# Fitting a nanobody to the helices of an OmpH family protein

How do you grip a surface where oily and polar side chains sit shoulder to shoulder? Our target, an OmpH family outer membrane protein from Veillonellaceae, presents helices that mix leucine and phenylalanine with amides, glutamates and lysines. Covering nonpolar groups generally pays, while stripping water from polar ones costs energy unless they find new partners.

Target sequence: MNMKKLAVAGAMFLAGTFGAMGMADAATGIVNVNAVLSGNAAFQKAGKTVAAEQQKLQKEYNEKSKDMNDADKKALEQKLNQQLAQKENEVMKPIQDKFKAAVEKAAKAKKIDTVVVPGGIIYGTISADLTEDVKANMK

The binder is a 117-residue nanobody, numbered sequentially rather than by an antibody scheme.

Starting sequence: QLQLVESGGGLVQAGGSLRLSCTASGSPYEQGWFRQGPGKEREFVASINVKTGITYYVDSVKGRFTISRDNAKNTLYLQMNSLKSEDTAVYYCAARRPPESSILRHWGKGTRVTVSS

Modelled complex:
């Protein structure tokens, strides 16, 4: 951003240039994803659904694999793993979409440009903790 | 080979607290606690994703039990508060190894928790 550096040094001292300053610095927010999701009823229900599916598929594996050779056992395991992955994606997709929308809404309200998880920051300034706003928006 | 060793079970009065531990000898992707009460099937209690730290709980323990990990010690914990007689069970540490979405769980031998009135 060579032009923006020059504009900040020269043009921003002129009265009436209001928009360019907001574009020079990106505001960063954080969201504690576990705090949001662990308390969310839909997310907890989705987790139970996935756990129940895993148990069902493991029972199917145990029953069908009794007389299989090692190659057939491996093939069955891979097939059932794919079924579990599909179920997990189907159940989690609407929650992921709702979470993304909740974060976007909170970020816009606080004029936050970028949202990260707390563990993703080694150095920098945090403008806002959006965790509680996102929790409220997930309802 | 993944080995899971539970400890911390015992006899405790209703309203009391107990902390279960489970040391793993491998690299689990997900760990959790299951329990089996007298005359009941084994049921899910809580789980934690090792990489993300995201937790799940069965409704009957939510707010009373807390699952956590010490990654440096490869040790899983279950802090159990406000214990009730219906929490009486053998508690099993469980783990899934990579790849993600594996249907296979590995189990510990279990640790007995008895909650007396």
């Amino acid at each position: 951003m060579n032009m923006k550096k020059l504009a900040v040094a020269g043009a921003m001292f002129l009265a009436g240039t209001f928009g360019a300053m907001g574009m020079a610095d990106a505001a960063t927010g954080i969201v504690n994803v576990n705090a949001v999701l662990s308390g969310n009823a839909a997310f907890q229900k989705a987790g139970k659904t996935v756990a129940a599916e895993q148990q069902k598929l493991q029972k199917e594996y145990n029953e069908k694999s009794k007389d299989m050779n090692d190659a057939d056992k491996k093939a069955l395991e891979q097939k059932l793993n794919q079924q579990l992955a599909q179920k997990e994606n189907e159940v989690m997709k609407p929650i992921q979409d709702k979470f993304k929308a909740a974060v976007e809404k909170a970020a816009k309200a606080k004029k936050i440009d970028t949202v990260v998880v707390p563990g993703g920051i080694i150095y920098g300034t945090i403008s806002a903790d959006l965790t509680e706003d996102v929790k409220a928006n997930m309802k | 080979q993944l080995q899971l060793v539970e400890s911390g079970g015992g006899l405790v009065q209703a309203g009391g607290s107990l902390r279960l531990s489970c040391t793993a000898s491998g690299s689990p992707y997900e760990q959790g606690w299951f329990r089996q009460g007298p005359g009941k099937e084994r049921e899910f209690v809580a789980s934690i994703n090792v990489k993300t730290g995201i937790t799940y709980y069965v409704d009957s323990v939510k707010g009373r039990f807390t699952i956590s990990r010490d990654n440096a010690k490869n040790t899983l914990y279950l802090q159990m508060n406000s214990l009730k007689s219906e929490d009486t069970a053998v508690y099993y540490c469980a783990a899934r190894r990579p790849p993600e979405s594996s249907i296979l769980r590995h189990w510990g031998k279990g640790t007995r928790v008895t909650v007396s009135s």

Nothing here comes from an assay: all structures and effects on binding are predictions. Each mutant is built on the running best and compared with it, and every replacement is in the binder.

## 1. I54L, T55A and I103V

Problem: The binder's Ile54 rests on target Phe43, and its Thr55 makes backbone hydrogen bonds to target Asn34 and Gln44. Its Ile103 lies against target Leu57, Tyr61, Leu80 and Leu84, with backbone bonds to Gln54 and Asn81. Do I54L, T55A and I103V improve complementarity at the interface?

Solution: Yes, predicted binding improves, and this becomes the running best. Leu54 reaches target Val33 and Leu37 as well as Phe43. Ala55 gives up target Asn34 and Val103 gives up target Tyr61, but their other contacts survive. The binder's Phe34 and Phe44 also settle onto target Gln55 and Ala51, respectively. Leucine may fit its oily patch better, though no single replacement can claim the gain.

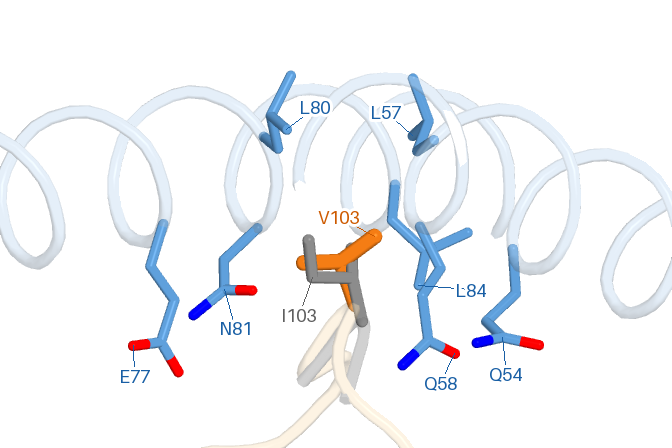
I103V, with the old side chain gray, the new one orange and target residues, including Leu57, Leu80 and Leu84, blue. Only one of the repeated predictions is pictured each time, with dashes for its possible hydrogen bonds; only those that persist from model to model count as bonds in the text.

## 2. S102D

Problem: The binder's Ser102 only grazes target Gln54, Glu77, Asn81 and Leu84. What does S102D do to the strength of the complex?

Solution: It weakens the modelled complex greatly, and we keep serine. No reliable binding arrangement emerges, but one plausible cause is a new negative charge near target Glu77.

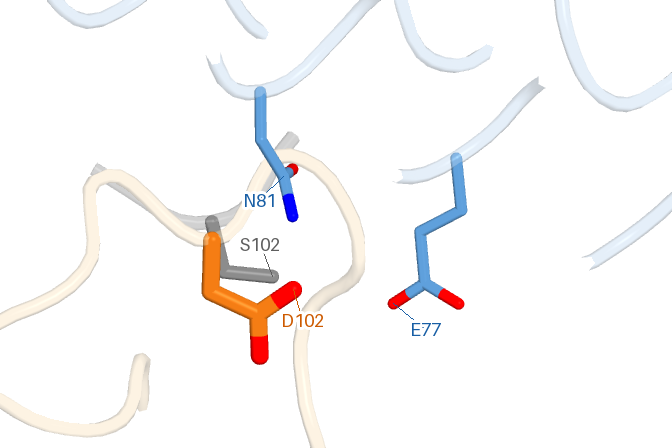
S102D beside target Glu77 and Asn81.

## 3. S101V

Problem: The binder's Ser101 touches target Leu84 and Ala85 and hydrogen-bonds to Glu88. Quick sanity check on S101V: gain, loss, or wash?

Solution: A predicted loss, so the running best stands. The mutant cannot be placed on the target with confidence. Valine is nonpolar and branches right beside the backbone, which may suit this part of the loop poorly.

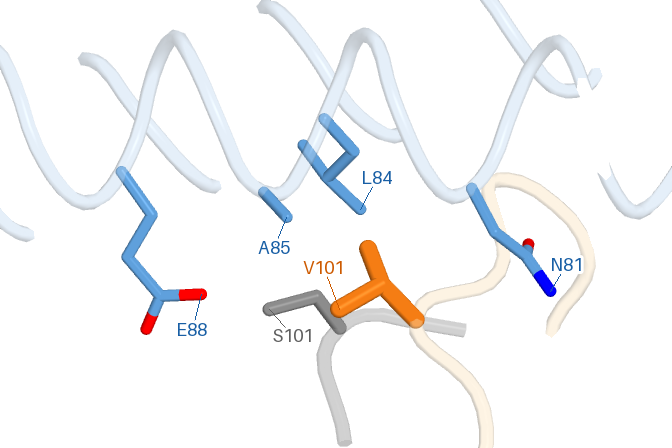
S101V laid onto the earlier design's pose, with target Asn81, Leu84, Ala85 and Glu88.

## 4. S101I, L104N and R105V

Problem: Binder Ser101 meets target Leu84, Ala85 and Glu88, while binder Leu104 leans on target Gln58, Tyr61 and Glu77. Binder Arg105 lies against target Gln54, hydrogen-bonds to it, and makes a backbone bond to Gln58. May I ask whether S101I, L104N and R105V together are bad news for binding?

Solution: Yes, the prediction is very bad news, and all three are dropped. Without a dependable structure, we can only suspect that making an oily contact polar, and two polar contacts oily, mismatches the surface.

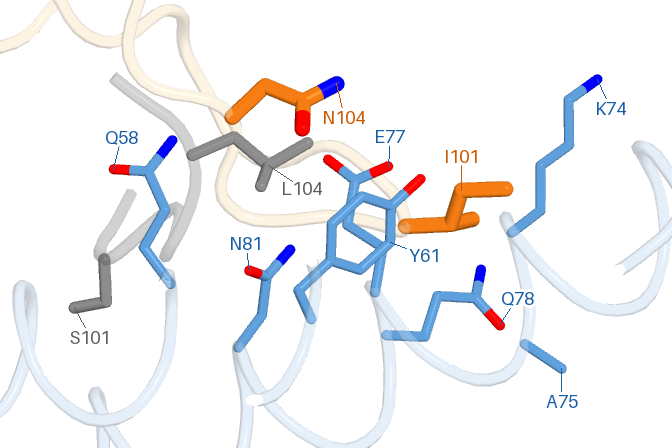
S101I and L104N laid onto the earlier design's pose, near target Gln58, Tyr61, Glu77 and Asn81.

## 5. R105F

Problem: The binder's Arg105 engages two target amides, Gln54 and Gln58. Does R105F reduce affinity for the target?

Solution: Yes, predicted affinity falls sharply, and arginine stays. The new contacts are uncertain. A rigid phenyl ring probably cannot stand in for a flexible, charged hydrogen-bond donor among glutamines.

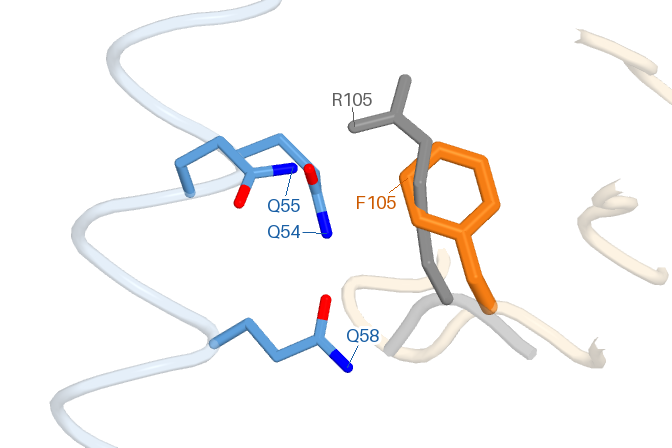
R105F with target Gln54, Gln55 and Gln58.

## 6. R105L

Problem: Leucine offers an aliphatic chain where binder Arg105 touches target Gln54 and bonds to Gln58. Does R105L improve the fit at the interface?

Solution: No, computed binding worsens, and the replacement is set aside. No trustworthy complex is predicted, but the result suggests that hydrocarbon contact alone does not do arginine's job.

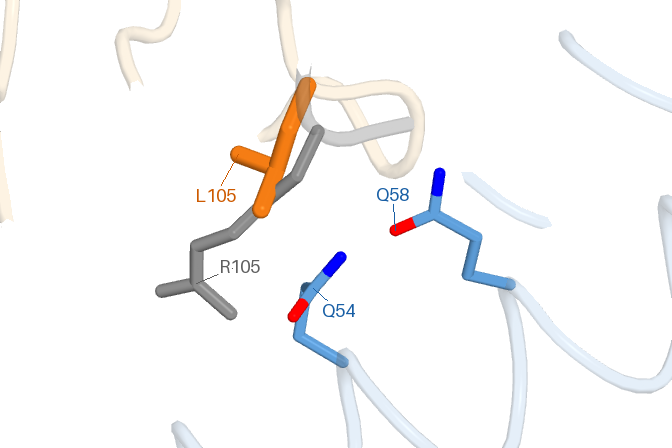
R105L with target Gln54 and Gln58.

## 7. R105Y

Problem: Tyrosine brings a ring and a hydroxyl to the spot where binder Arg105 meets target Gln54 and Gln58. What does R105Y do to the strength of the complex?

Solution: It is predicted to weaken it, so arginine remains. The binder's placement is again unclear. Since phenylalanine, leucine and tyrosine all fall short, this position probably favors arginine's combination of reach, flexibility and polarity.

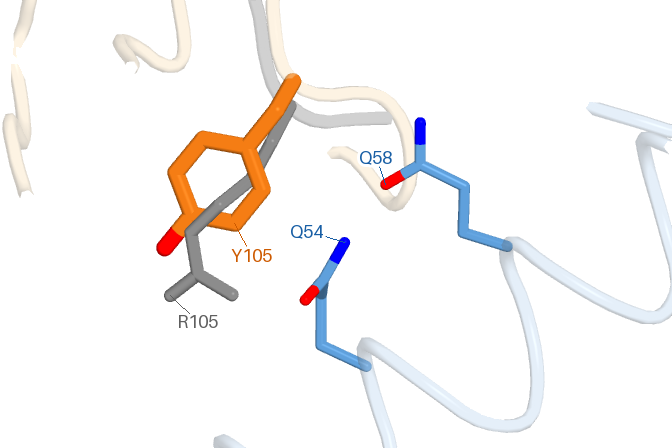
R105Y with target Gln54 and Gln58.

## 8. S101D and S102N

Problem: Binder Ser101 contacts target Leu84, Ala85 and Glu88, while its neighbor Ser102 merely brushes the target. A quick check on S101D with S102N: gain, loss, or wash?

Solution: A large predicted gain, and both join the running best. Asn102 hydrogen-bonds to the backbone of target Asn81 and nestles against Asn81 and Leu84, whereas Asp101 hardly reaches the target. Binder Pro99 and Glu100 add backbone bonds to target Asn81.

There are costs. Position 101 loses its bond to target Glu88, and binder Glu30 comes close to that like charge. Binder Leu104 leaves target Gln58, and binder Arg105 loses its bond to target Gln54. The new network around Asn81 seems to outweigh all this, though the credit belongs to the pair.

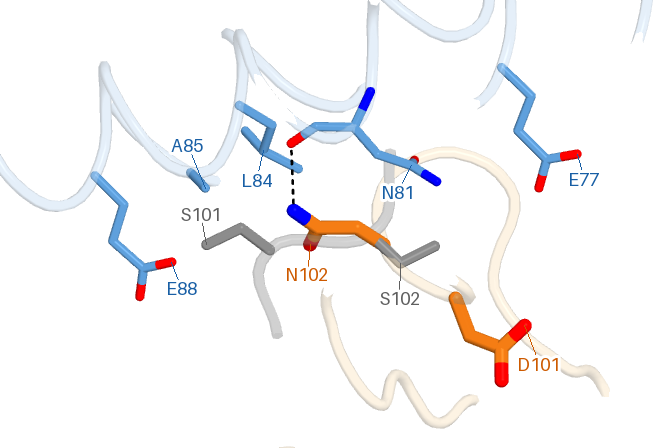
S101D and S102N with target Glu77, Asn81, Leu84, Ala85 and Glu88.

## 9. L104I

Problem: The binder's Leu104 now sits against target Tyr61 and Glu77. Is L104I, which just moves a methyl group, bad news for binding?

Solution: Yes, expected binding suffers badly, and leucine is retained. There is no credible structure to explain so large an effect. Branching nearer the backbone might disturb the loop or spoil the fit against target Tyr61.

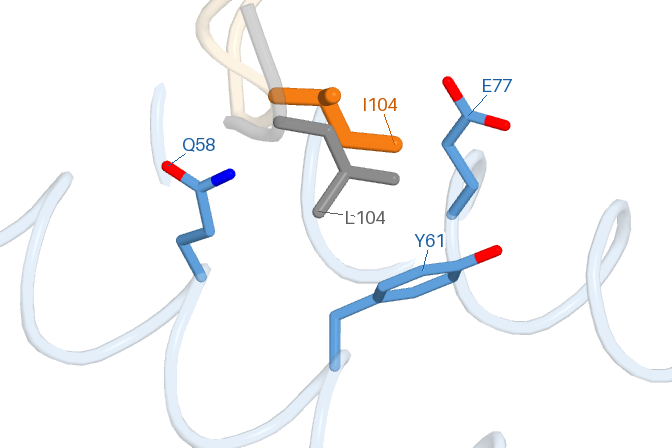
L104I with target Gln58, Tyr61 and Glu77.

## 10. N49Y

Problem: The binder's Asn49 has no lasting contact with the target. Does N49Y reduce affinity?

Solution: No, predicted affinity increases, giving a new running best. Tyr49 presses against target Phe43 and Met92 and hydrogen-bonds to Glu88. Tyrosine likely suits this mixed patch because its ring covers nonpolar groups while its hydroxyl partners the carboxylate. Binder Tyr29 also bonds to target Glu88, and binder Tyr56 reaches target Lys48, although the network around target Asn81 rearranges and thins.

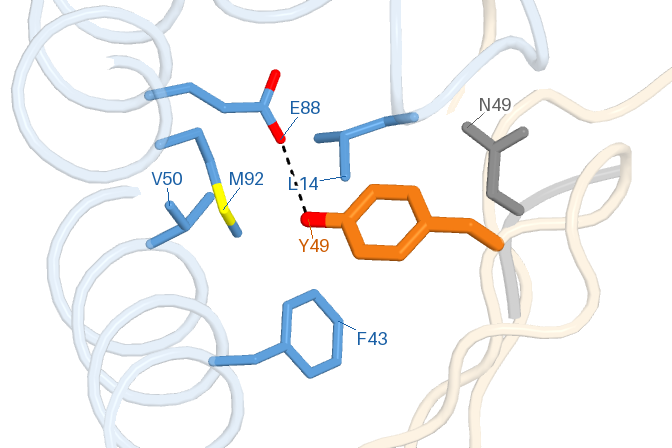
N49Y among target Leu14, Phe43, Val50, Glu88 and Met92.

## 11. R96L

Problem: The binder's Arg96 forms a salt bridge with target Glu88. Does R96L improve complementarity?

Solution: No, modelled binding gets much worse, and we keep arginine. The mutant has no well-defined place on the target. Leucine cannot form the salt bridge, which may matter especially with the binder's own Glu30 near that target glutamate.

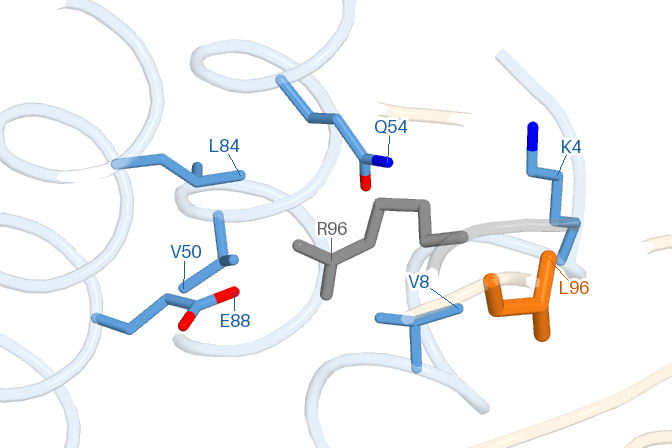
R96L with target residues including Val50, Gln54, Leu84 and Glu88.

## 12. L54I and L104G

Problem: Binder Leu54 covers target Val33, Leu37 and Phe43, and binder Leu104 currently touches target Gln58, Tyr61 and Glu77. What do L54I and L104G do to the strength of the complex?

Solution: They weaken it severely in the prediction, and neither is kept. The bound geometry is unresolved. Glycine removes a packing side chain and may loosen the loop, while isoleucine had fewer partners in the starting design. Either or both could be responsible.

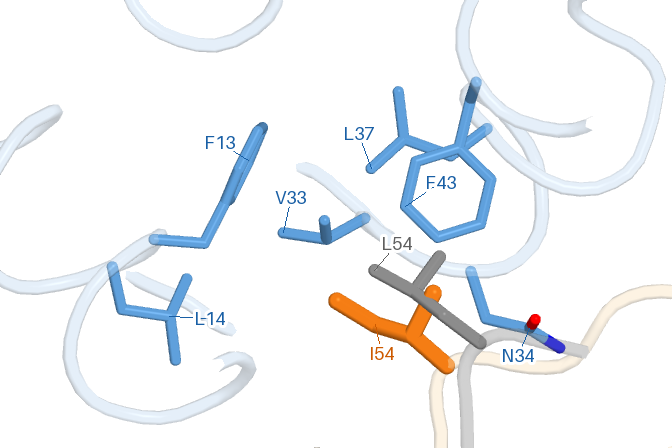
L54I with target residues including Phe13, Val33, Leu37 and Phe43.

## 13. K51F

Problem: The binder's Lys51 makes no consistent contact with the target. Is K51F a gain, a loss, or a wash?

Solution: A computed gain, and it enters the running best. Phe51 lies on target Gly16, in a loop, where the absence of a side chain may let a flat ring approach the backbone. Binder Pro99 and Asn102 also return to their earlier interactions with target Asn81.

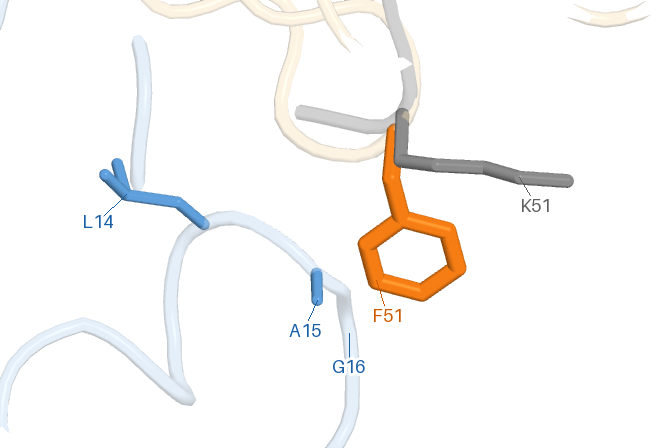
K51F beside target Leu14, Ala15 and Gly16.

## 14. Y49N and N102Y

Problem: Binder Tyr49 now contacts target Leu14, Phe43 and Met92 and bonds to Glu88. Binder Asn102 holds target Asn81 and touches Leu84. Might Y49N with N102Y be bad news for binding?

Solution: Yes, predicted binding drops steeply, and the running best is unchanged. No convincing complex emerges. The pair undoes a favorable replacement and may crowd the network at target Asn81 with a bulky ring, but we cannot apportion the damage.

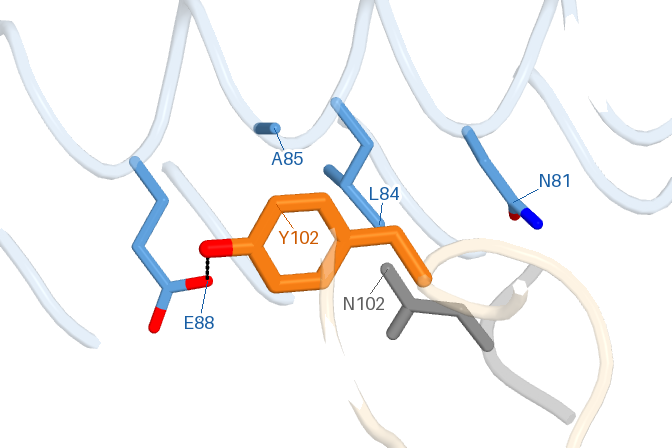
N102Y with target Asn81, Leu84, Ala85 and Glu88.

## 15. R96F

Problem: Binder Arg96 still pairs with target Glu88. Does R96F reduce affinity?

Solution: Yes, expected affinity decreases greatly, so arginine stays. The ring's contacts cannot be read reliably. With both aliphatic and aromatic replacements faring poorly, positive charge is the likely missing ingredient.

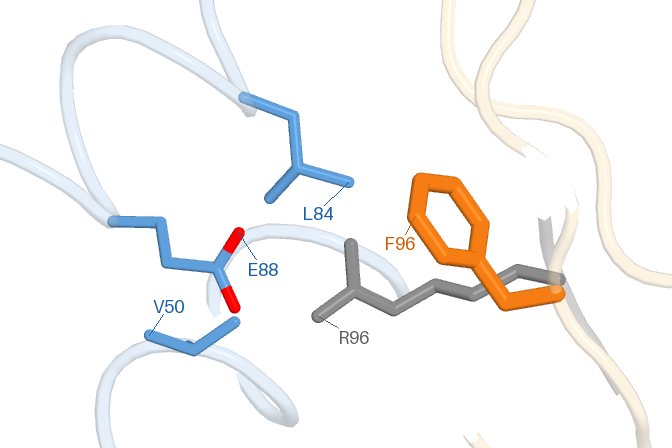
R96F laid onto the earlier design's pose, with target Val50, Leu84 and Glu88.

## 16. Y56T

Problem: The binder's Tyr56 spreads across target Phe43, Gln44, Gly47 and Lys48. Does Y56T improve complementarity at the interface?

Solution: No, predicted binding is far worse, and tyrosine is kept. Thr56 touches only target Gly47, the binder shifts, and its Ala55 loses a backbone bond to target Ser38. The large ring probably fills the hollow that glycine leaves on the helix, which threonine is too short to span.

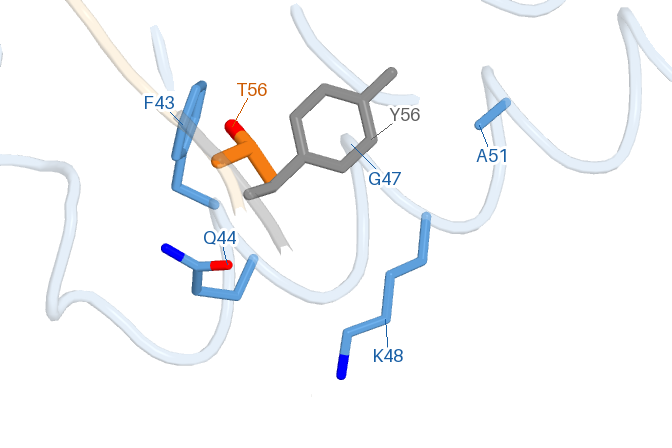
Y56T with target Phe43, Gln44, Gly47, Lys48 and Ala51.

## What this target wants

The overall best is mutant 13, which carries N49Y, K51F, I54L, T55A, S101D, S102N and I103V. It is predicted to bind far better than the starting design, with a confidently modelled interface.

Final sequence: QLQLVESGGGLVQAGGSLRLSCTASGSPYEQGWFRQGPGKEREFVASIYVFTGLAYYVDSVKGRFTISRDNAKNTLYLQMNSLKSEDTAVYYCAARRPPEDNVLRHWGKGTRVTVSS

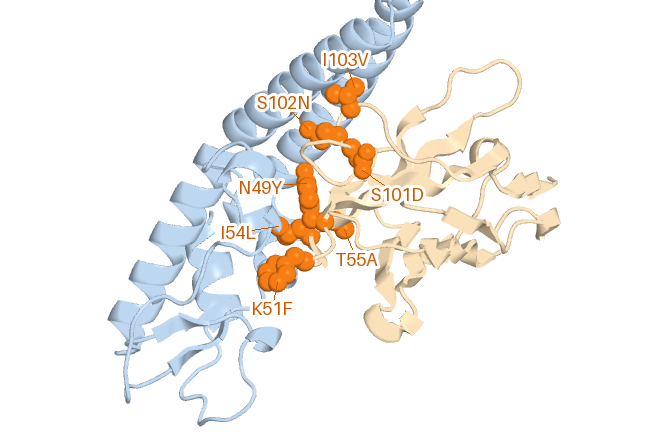
The whole final complex, with the target pale blue, the binder pale orange and side chains that differ from the start as orange spheres.

The predictions favor generous nonpolar coverage around target Phe43, supplied by the binder's Tyr49, Leu54 and Tyr56, plus a ring at binder position 51 against target Gly16. Backbone bonds from binder positions 55 and 57 to target Gln44 border this patch.

They also favor partners for the target's polar groups. Target Glu88 takes a positive charge from binder Arg96 and hydrogen bonds from Tyr29 and Tyr49. Target Asn81 is held by the binder's loop backbone and Asn102, which does best alongside Asp101. Further along that loop, compact Val103 sits among target leucines, Leu104 meets target Tyr61, and long, polar Arg105 meets target Gln54.

On the binder, the predictions argue against hydrophobic replacements for Arg96 or Arg105, valine at 101, aspartate at 102, and a small side chain at 56. At 104, shape appears to matter so much that even isoleucine is best avoided.